# Minibinder design against SufBD

The target is the SufBD protein of Neglectibacter timonensis.

Target sequence: METMNLEDLICSLRSSKPSQGYRAFQQLLEIGRDSDVLSGYLEEFLSLSEGKNSYLRTRGLLLLCANAKWDSAGKINAALERILGHITDEKPIVSRQFIQSLPEMLQGKPEVREQVREALLKADLSRYADSMQPLVERDIQKALSEI

Starting binder sequence: MRRRRFTKREEKILDAAFEPLVDLIFLLKARAEIARAKGSEESKRLAPIIEEAIRVLERIKREYLRRNQ

A model of the two together, with the target as the first chain:
Amino acid sequence: METMNLEDLICSLRSSKPSQGYRAFQQLLEIGRDSDVLSGYLEEFLSLSEGKNSYLRTRGLLLLCANAKWDSAGKINAALERILGHITDEKPIVSRQFIQSLPEMLQGKPEVREQVREALLKADLSRYADSMQPLVERDIQKALSEI
Amino acid sequence: MRRRRFTKREEKILDAAFEPLVDLIFLLKARAEIARAKGSEESKRLAPIIEEAIRVLERIKREYLRRNQ
Repeated sequence: METMNLEDLICSLRSSKPSQGYRAFQQLLEIGRDSDVLSGYLEEFLSLSEGKNSYLRTRGLLLLCANAKWDSAGKINAALERILGHITDEKPIVSRQFIQSLPEMLQGKPEVREQVREALLKADLSRYADSMQPLVERDIQKALSEI
Repeated sequence: MRRRRFTKREEKILDAAFEPLVDLIFLLKARAEIARAKGSEESKRLAPIIEEAIRVLERIKREYLRRNQ
């Protein structure tokens, strides 16, 4: 009921205690998939996705994807180019998780499908280590097949 | 498991390791898939070793989360 304040849960995403941040992230993912109550926090998720901490960037991006279907104000649409820049995020682990979540984002925002497809097709993976490039490429091809 | 409480130093080590552990599990899952797809004798031998490591790491992750609510 009100044992957990949404604002407290959102703040916990940035917690210095890793179990707390991870649990908050998992709970918020489920909340956003089940209801529109997080639609007022899309700008906070965008802010997380643009920070220096790669774990927080992943959380912001995945929460944006999970809540795309509730974005009636078009905040994701307006920031789309910035969001899609993370297909080639500085850290390949962020890129991989985001790419794997793109089909979910498109279930909620089918109108941006061609922009997402183009971004996946033009992604330049040469900045990643040789050992990581095949992993990201596999994720790209899988996402392309699902969207 | 509740055999003993972690010291403050042990808690800091486990906390620092948690997010890298989650990343490592994610990476190893992809490596196991690639190893199975490659088909060489070395890759066929390597895949089950990676998969066992994943199982152990997932148990460590679950225990950490259980101990930390």

All structures and binding changes described here are computational predictions, not experimental observations.

## The first helix and its neighbour near target Y22

Step 1 makes the mutation D15->F in the binder's first helix, where aspartate lies against target K17 and P18 and forms a salt bridge with K17. The change is predicted to be very harmful. No reliable bound arrangement emerges, perhaps because a bulky, uncharged ring cannot replace the charge pairing.

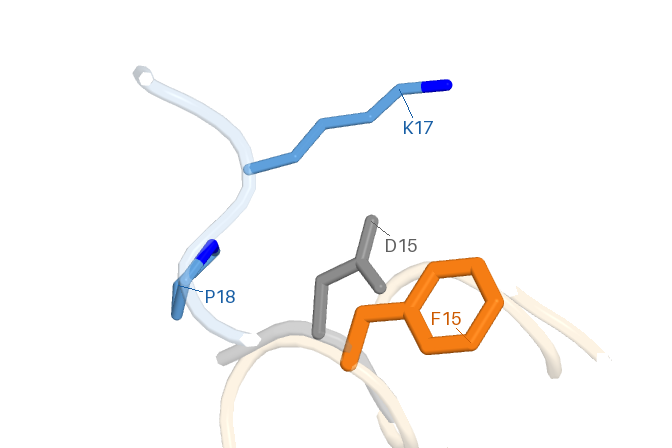
D15->F beside target K17 and P18, with the old side chain gray, the new one orange and target residues blue. In every panel, a dashed line is a polar contact in that particular model; a bond that most other predictions lack is treated as absent in the text.

Step 2 tries K61->R in the second helix, replacing a lysine that hydrogen-bonds to target Y22. Predicted affinity decreases. Arginine only grazes Y22, suggesting that positive charge alone does not reproduce lysine's fit.

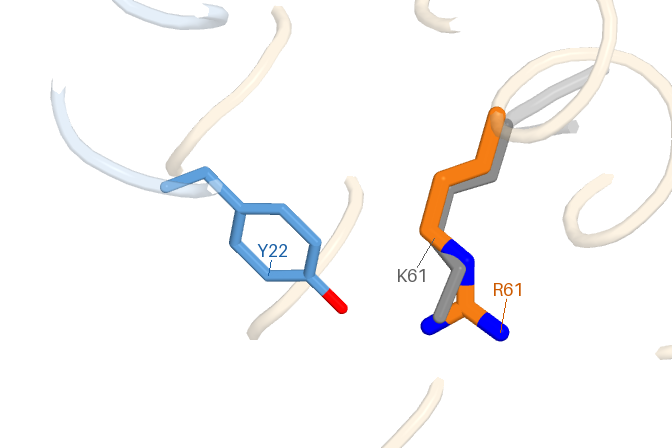
K61->R near target Y22.

Step 3 introduces E19->N. This first-helix glutamate contacts target P18 and Y55 and forms a salt bridge with R59. The mutation is predicted to strengthen binding and enters the working design. Asparagine keeps the Y55 contact and hydrogen-bonds to R59, so a shorter, neutral polar group may fit here better than a charged one.

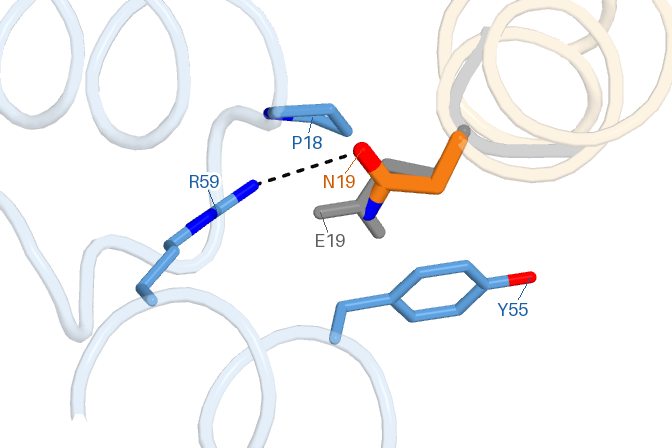
E19->N with target P18, Y55 and R59.

In step 4, D15->E lengthens the acid paired with target K17. Predicted affinity is essentially unchanged, and D15 stays. Glutamate reaches target S19, hydrogen-bonding to its side chain and backbone, but the K17 salt bridge and binder N19's bond to target R59 disappear. Gains and losses may cancel.

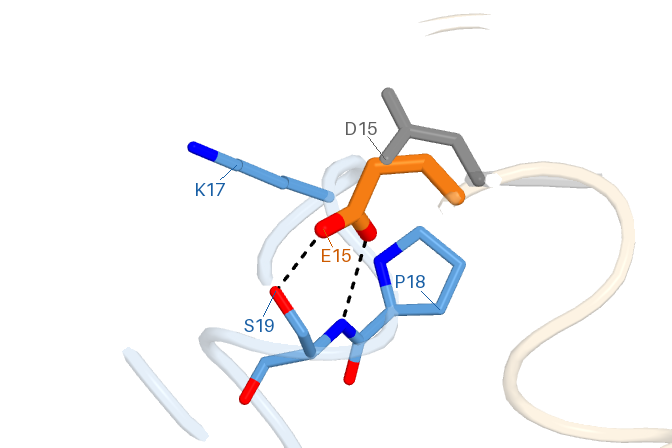
D15->E with target K17, P18 and S19.

## The patch around target L135

Step 5 tests A30->N, further along the first helix, where alanine rests against target L135. The change is predicted to be harmless but no improvement, and is not kept. Asparagine hydrogen-bonds to target Q100, while binder R31 loses its hold on target S131 and L135, probably an even trade.

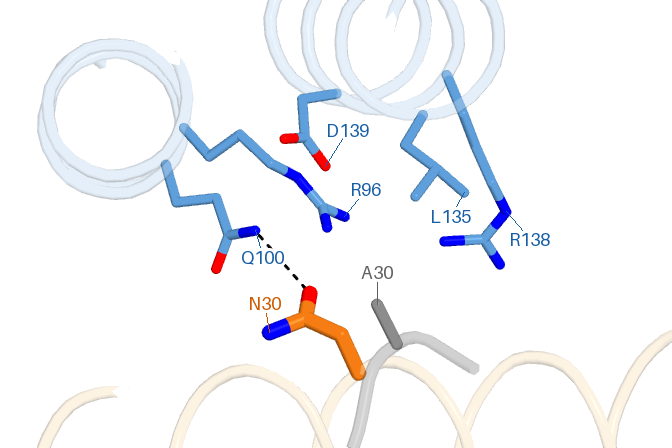
A30->N among target R96, Q100, L135, R138 and D139.

Step 6 makes I34->L one turn later, at a residue touching target L135 and R138. The result is inferior by the score. Leucine keeps both partners, so local contacts do not explain the decline, although the distant bond from binder N19 to target R59 is lost.

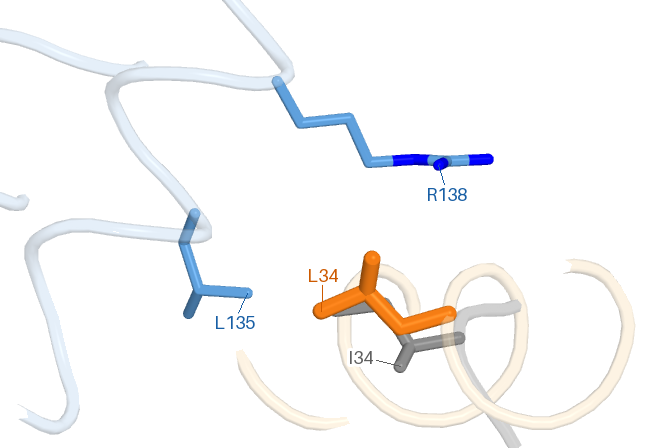
I34->L beside target L135 and R138.

## Around target K17, Y22 and Y55

Step 7 combines F18->Y, Y64->I and R66->Y. Binder F18 contacts target P18 and Y22; on the second helix, Y64 meets target S19 and R66 brushes target R23. Predicted affinity decreases sharply. The binder shifts, I64 finds no stable partner, and the links to target K17 and R59 break. No single mutation can be blamed.

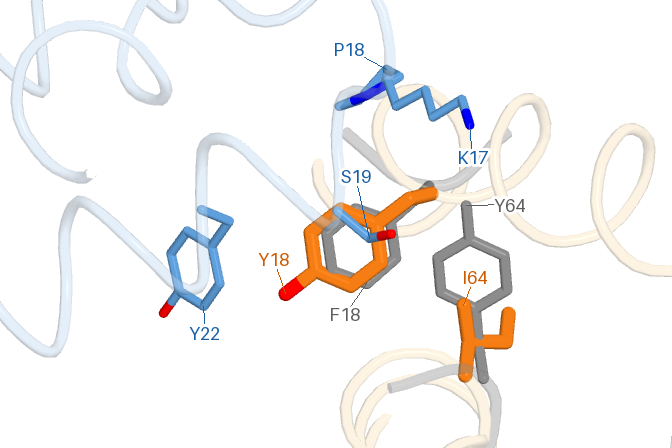
F18->Y and Y64->I with target K17, P18, S19 and Y22.

Step 8, P20->E, replaces a first-helix proline at the fringe of target Y55. It is predicted to weaken binding. Glutamate is equally peripheral, but binder D15 loses close contact with target K17 and P18. Proline may shape the helix in a way that positions D15.

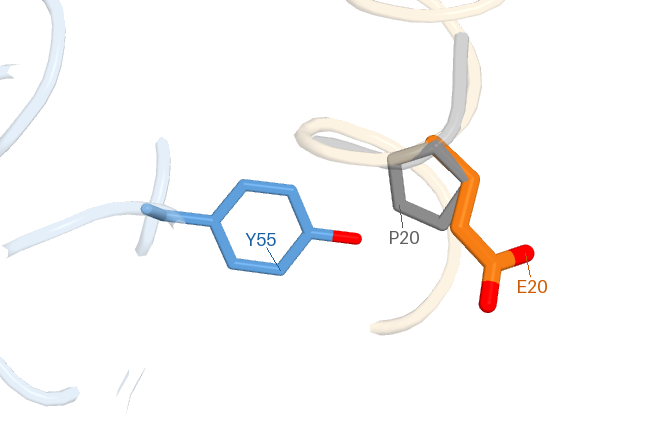
P20->E near target Y55.

Step 9 brings together E11->Q, L27->V and Q69->W. All three sites make only glancing contacts: E11 with target K17, L27 with target R96, M132 and L135, and the terminal Q69 with target R23. The score hardly moves, and the working design stands. Tryptophan settles against R23, possibly offsetting the lost polar links to target K17 and R59.

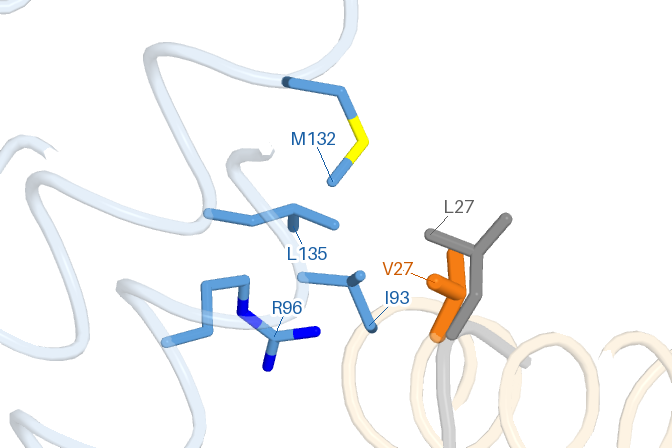
L27->V among target I93, R96, M132 and L135.

Step 10 applies D15->L to the salt-bridge partner of target K17. A large decrease in affinity is predicted. Leucine merely brushes target P18 and can form neither a salt bridge nor side-chain hydrogen bonds, which suggests, as phenylalanine did, that this site needs polar chemistry.

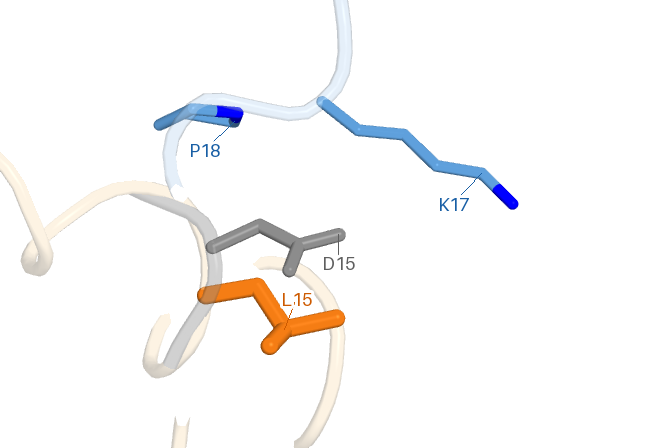
D15->L beside target K17 and P18.

In step 11, N19->K replaces the asparagine that touches target Y55 and bonds to R59. This is predicted to be very harmful. The model finds no dependable placement for the binder, plausibly because lysine brings positive charge up against R59.

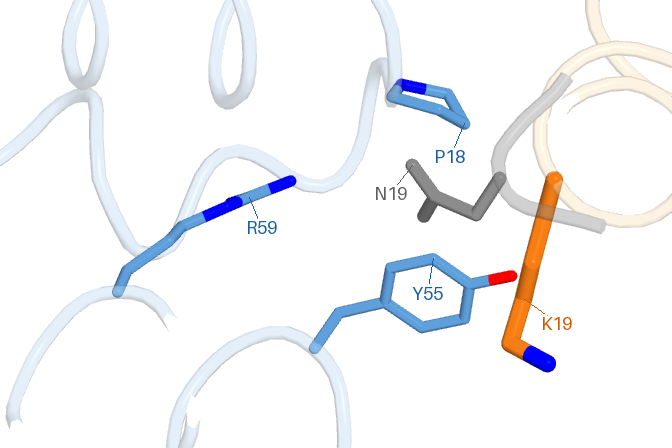
N19->K with target P18, Y55 and R59.

Step 12 tries K61->F, at a lysine that now only skims target Y22. The variant is far inferior by the score. Phenylalanine does lie against Y22, but binder V22 loses its contact with that ring, and the links to target K17 and R59 break. Like arginine, it may be too bulky at its tip.

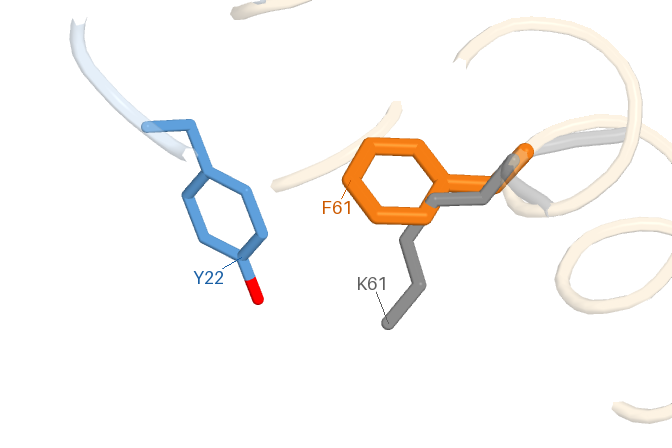
K61->F beside target Y22.

## Along the length of the binding face

Step 13 combines N19->S, R31->W and L65->E. Binder N19 meets target Y55 and R59, R31 bonds to the target S131 backbone and touches L135, and L65 lies against target S19 and Y22, with a backbone hydrogen bond to R23. Together they are predicted to weaken binding greatly. No trustworthy complex results, so their effects cannot be separated.

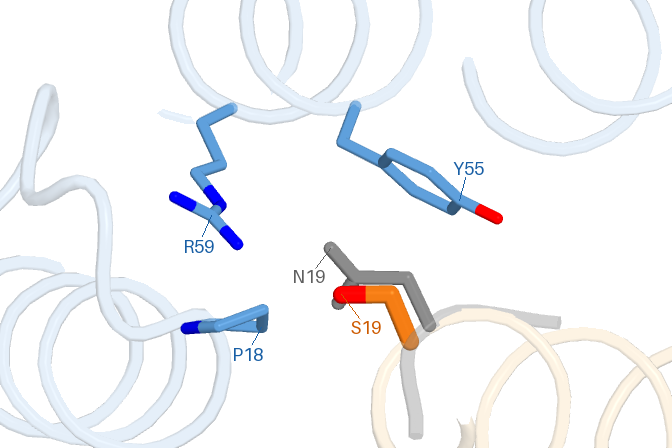
N19->S with target P18, Y55 and R59.

Step 14 makes D15->Y, N19->L and F26->L. The first two replace the partners of target K17 and R59; F26 spans target I93, R96, Q97 and Q100. Predicted affinity decreases steeply. Both polar links vanish, and the smaller L26 reaches only I93 and Q97. Any of these losses could contribute.

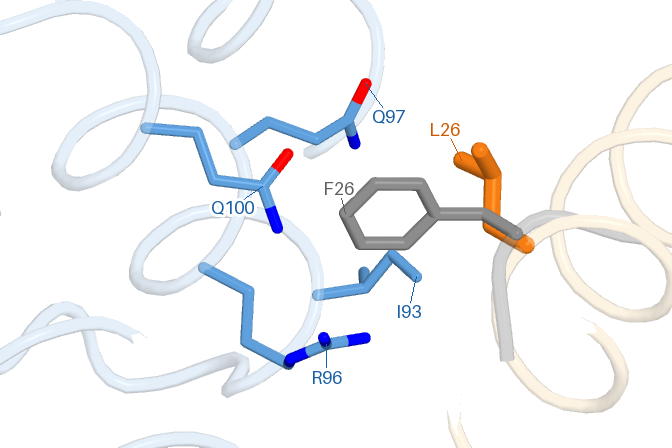
F26->L against target I93, R96, Q97 and Q100.

Step 15 joins D15->E, A30->G and I34->L. Binder D15 contacts target K17 and P18, A30 touches target L135, and I34 meets both L135 and R138. The combination is predicted to be helpful, and all three enter the working design. E15 hydrogen-bonds to target S19, G30 makes only faint contacts, and L34 adds target P134.

Alone, D15->E was neutral and I34->L unfavorable, and each cost binder N19 its bond to target R59; here that bond survives. Glycine may let the helix settle differently, but it is never tested alone, so the credit belongs to the set.

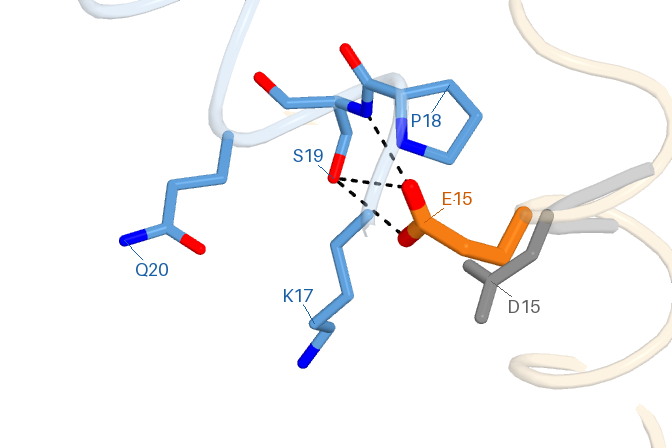
D15->E with target K17, P18, S19 and Q20.

Step 16, E15->L, replaces the glutamate that contacts target K17 and P18 and bonds to S19. It is predicted to weaken binding. Leucine retains only a faint touch on P18, again suggesting that this site rewards hydrogen bonding or charge over hydrophobic bulk.

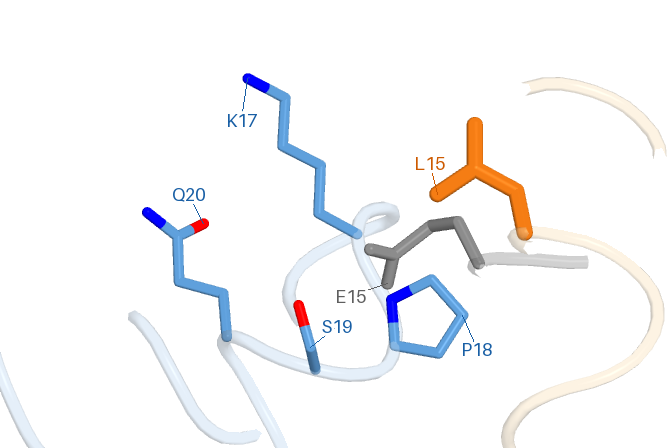
E15->L with target K17, P18, S19 and Q20.

Step 17 tests R31->M, at the arginine that bonds to the target S131 backbone and lies against L135. The result is inferior by the score. Methionine holds no lasting contact, probably because it has no hydrogen-bond donor to tether it.

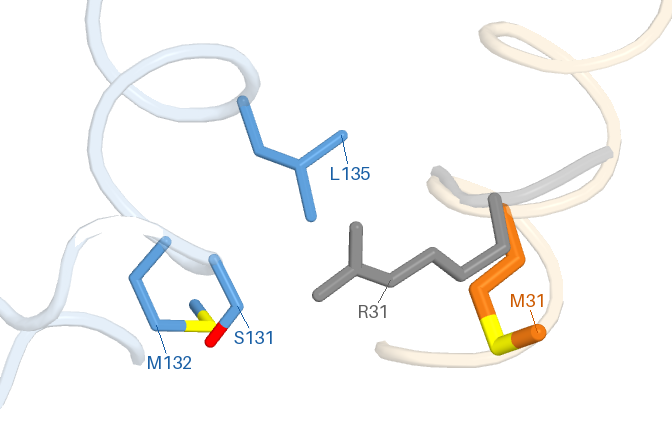
R31->M near target S131, M132 and L135.

Step 18 makes E63->S, at a second-helix position with no persistent target contact. It is predicted to be harmless, with no gain, and is not adopted. Serine also stays clear of the target, which likely explains the tolerance.

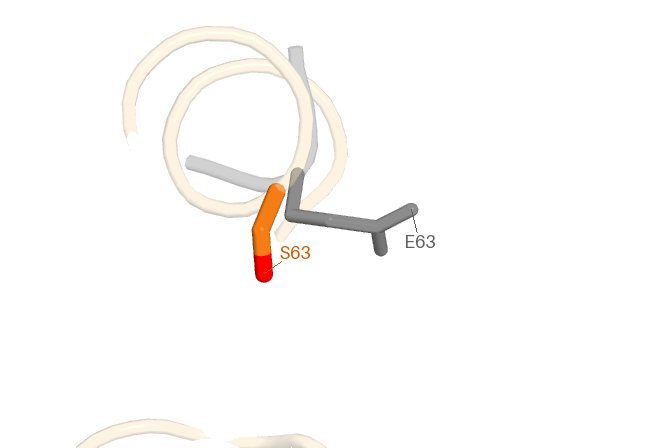
E63->S, with no target residue near enough to draw.

Step 19 combines D23->T, E33->W and L65->E. Binder D23 touches target Y55 and I93, E33 grazes target R138, and L65 contacts target Y22 and R23. Predicted affinity decreases markedly. W33 lies against R138, but T23 loses Y55, E65 barely reaches Y22, and binder K61 and Y64 lose contacts too. Disruption along the second helix may contribute, though no mutation is isolated.

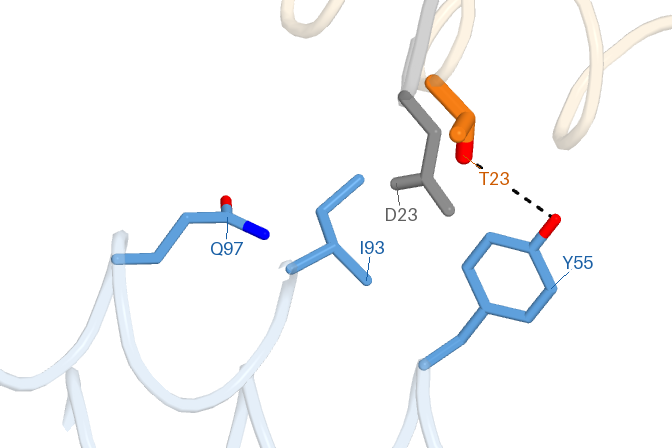
D23->T with target Y55, I93 and Q97.

## What the target wants from a binder

The best design is that of step 15, carrying D15->E, E19->N, A30->G and I34->L. It is far superior to the start by the score, and its interface is modelled with confidence.

Final binder sequence: MRRRRFTKREEKILEAAFNPLVDLIFLLKGRAELARAKGSEESKRLAPIIEEAIRVLERIKREYLRRNQ

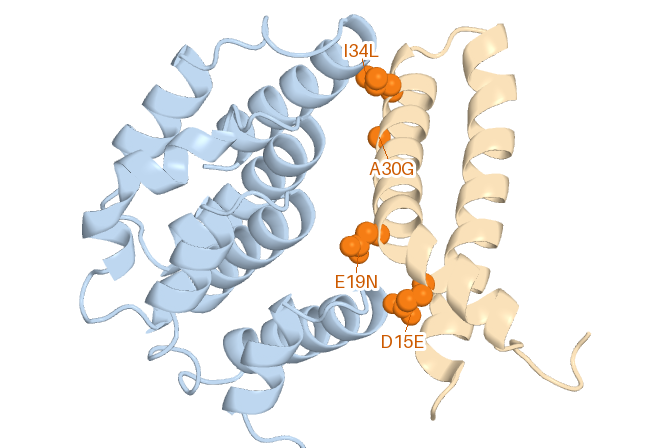
The final complex, with the target pale blue, the binder pale orange and side chains that differ from the start as orange spheres.

The predictions favor polar side chains at three first-helix positions: an acid at 15 facing target K17 and S19, asparagine at 19 for target R59, and arginine at 31 for the target S131 backbone. They disfavor hydrophobic replacements at 15 and 31, and lysine at 19.

Nonpolar contacts fill out the face, though their individual importance is less well tested. Binder F18 and V22 meet target Y22, F26 covers the patch around target I93, and L34 lies against target P134, L135 and R138. Leucine at 34 is favored only in company with E15 and G30.

On the second helix, the predictions favor lysine at 61 over arginine or phenylalanine, and the best design retains Y64 and L65 against target S19, Y22 and R23. Binder P20 is also best left in place despite its slight contact. A new local contact is no guarantee of higher predicted affinity when established contacts are lost elsewhere.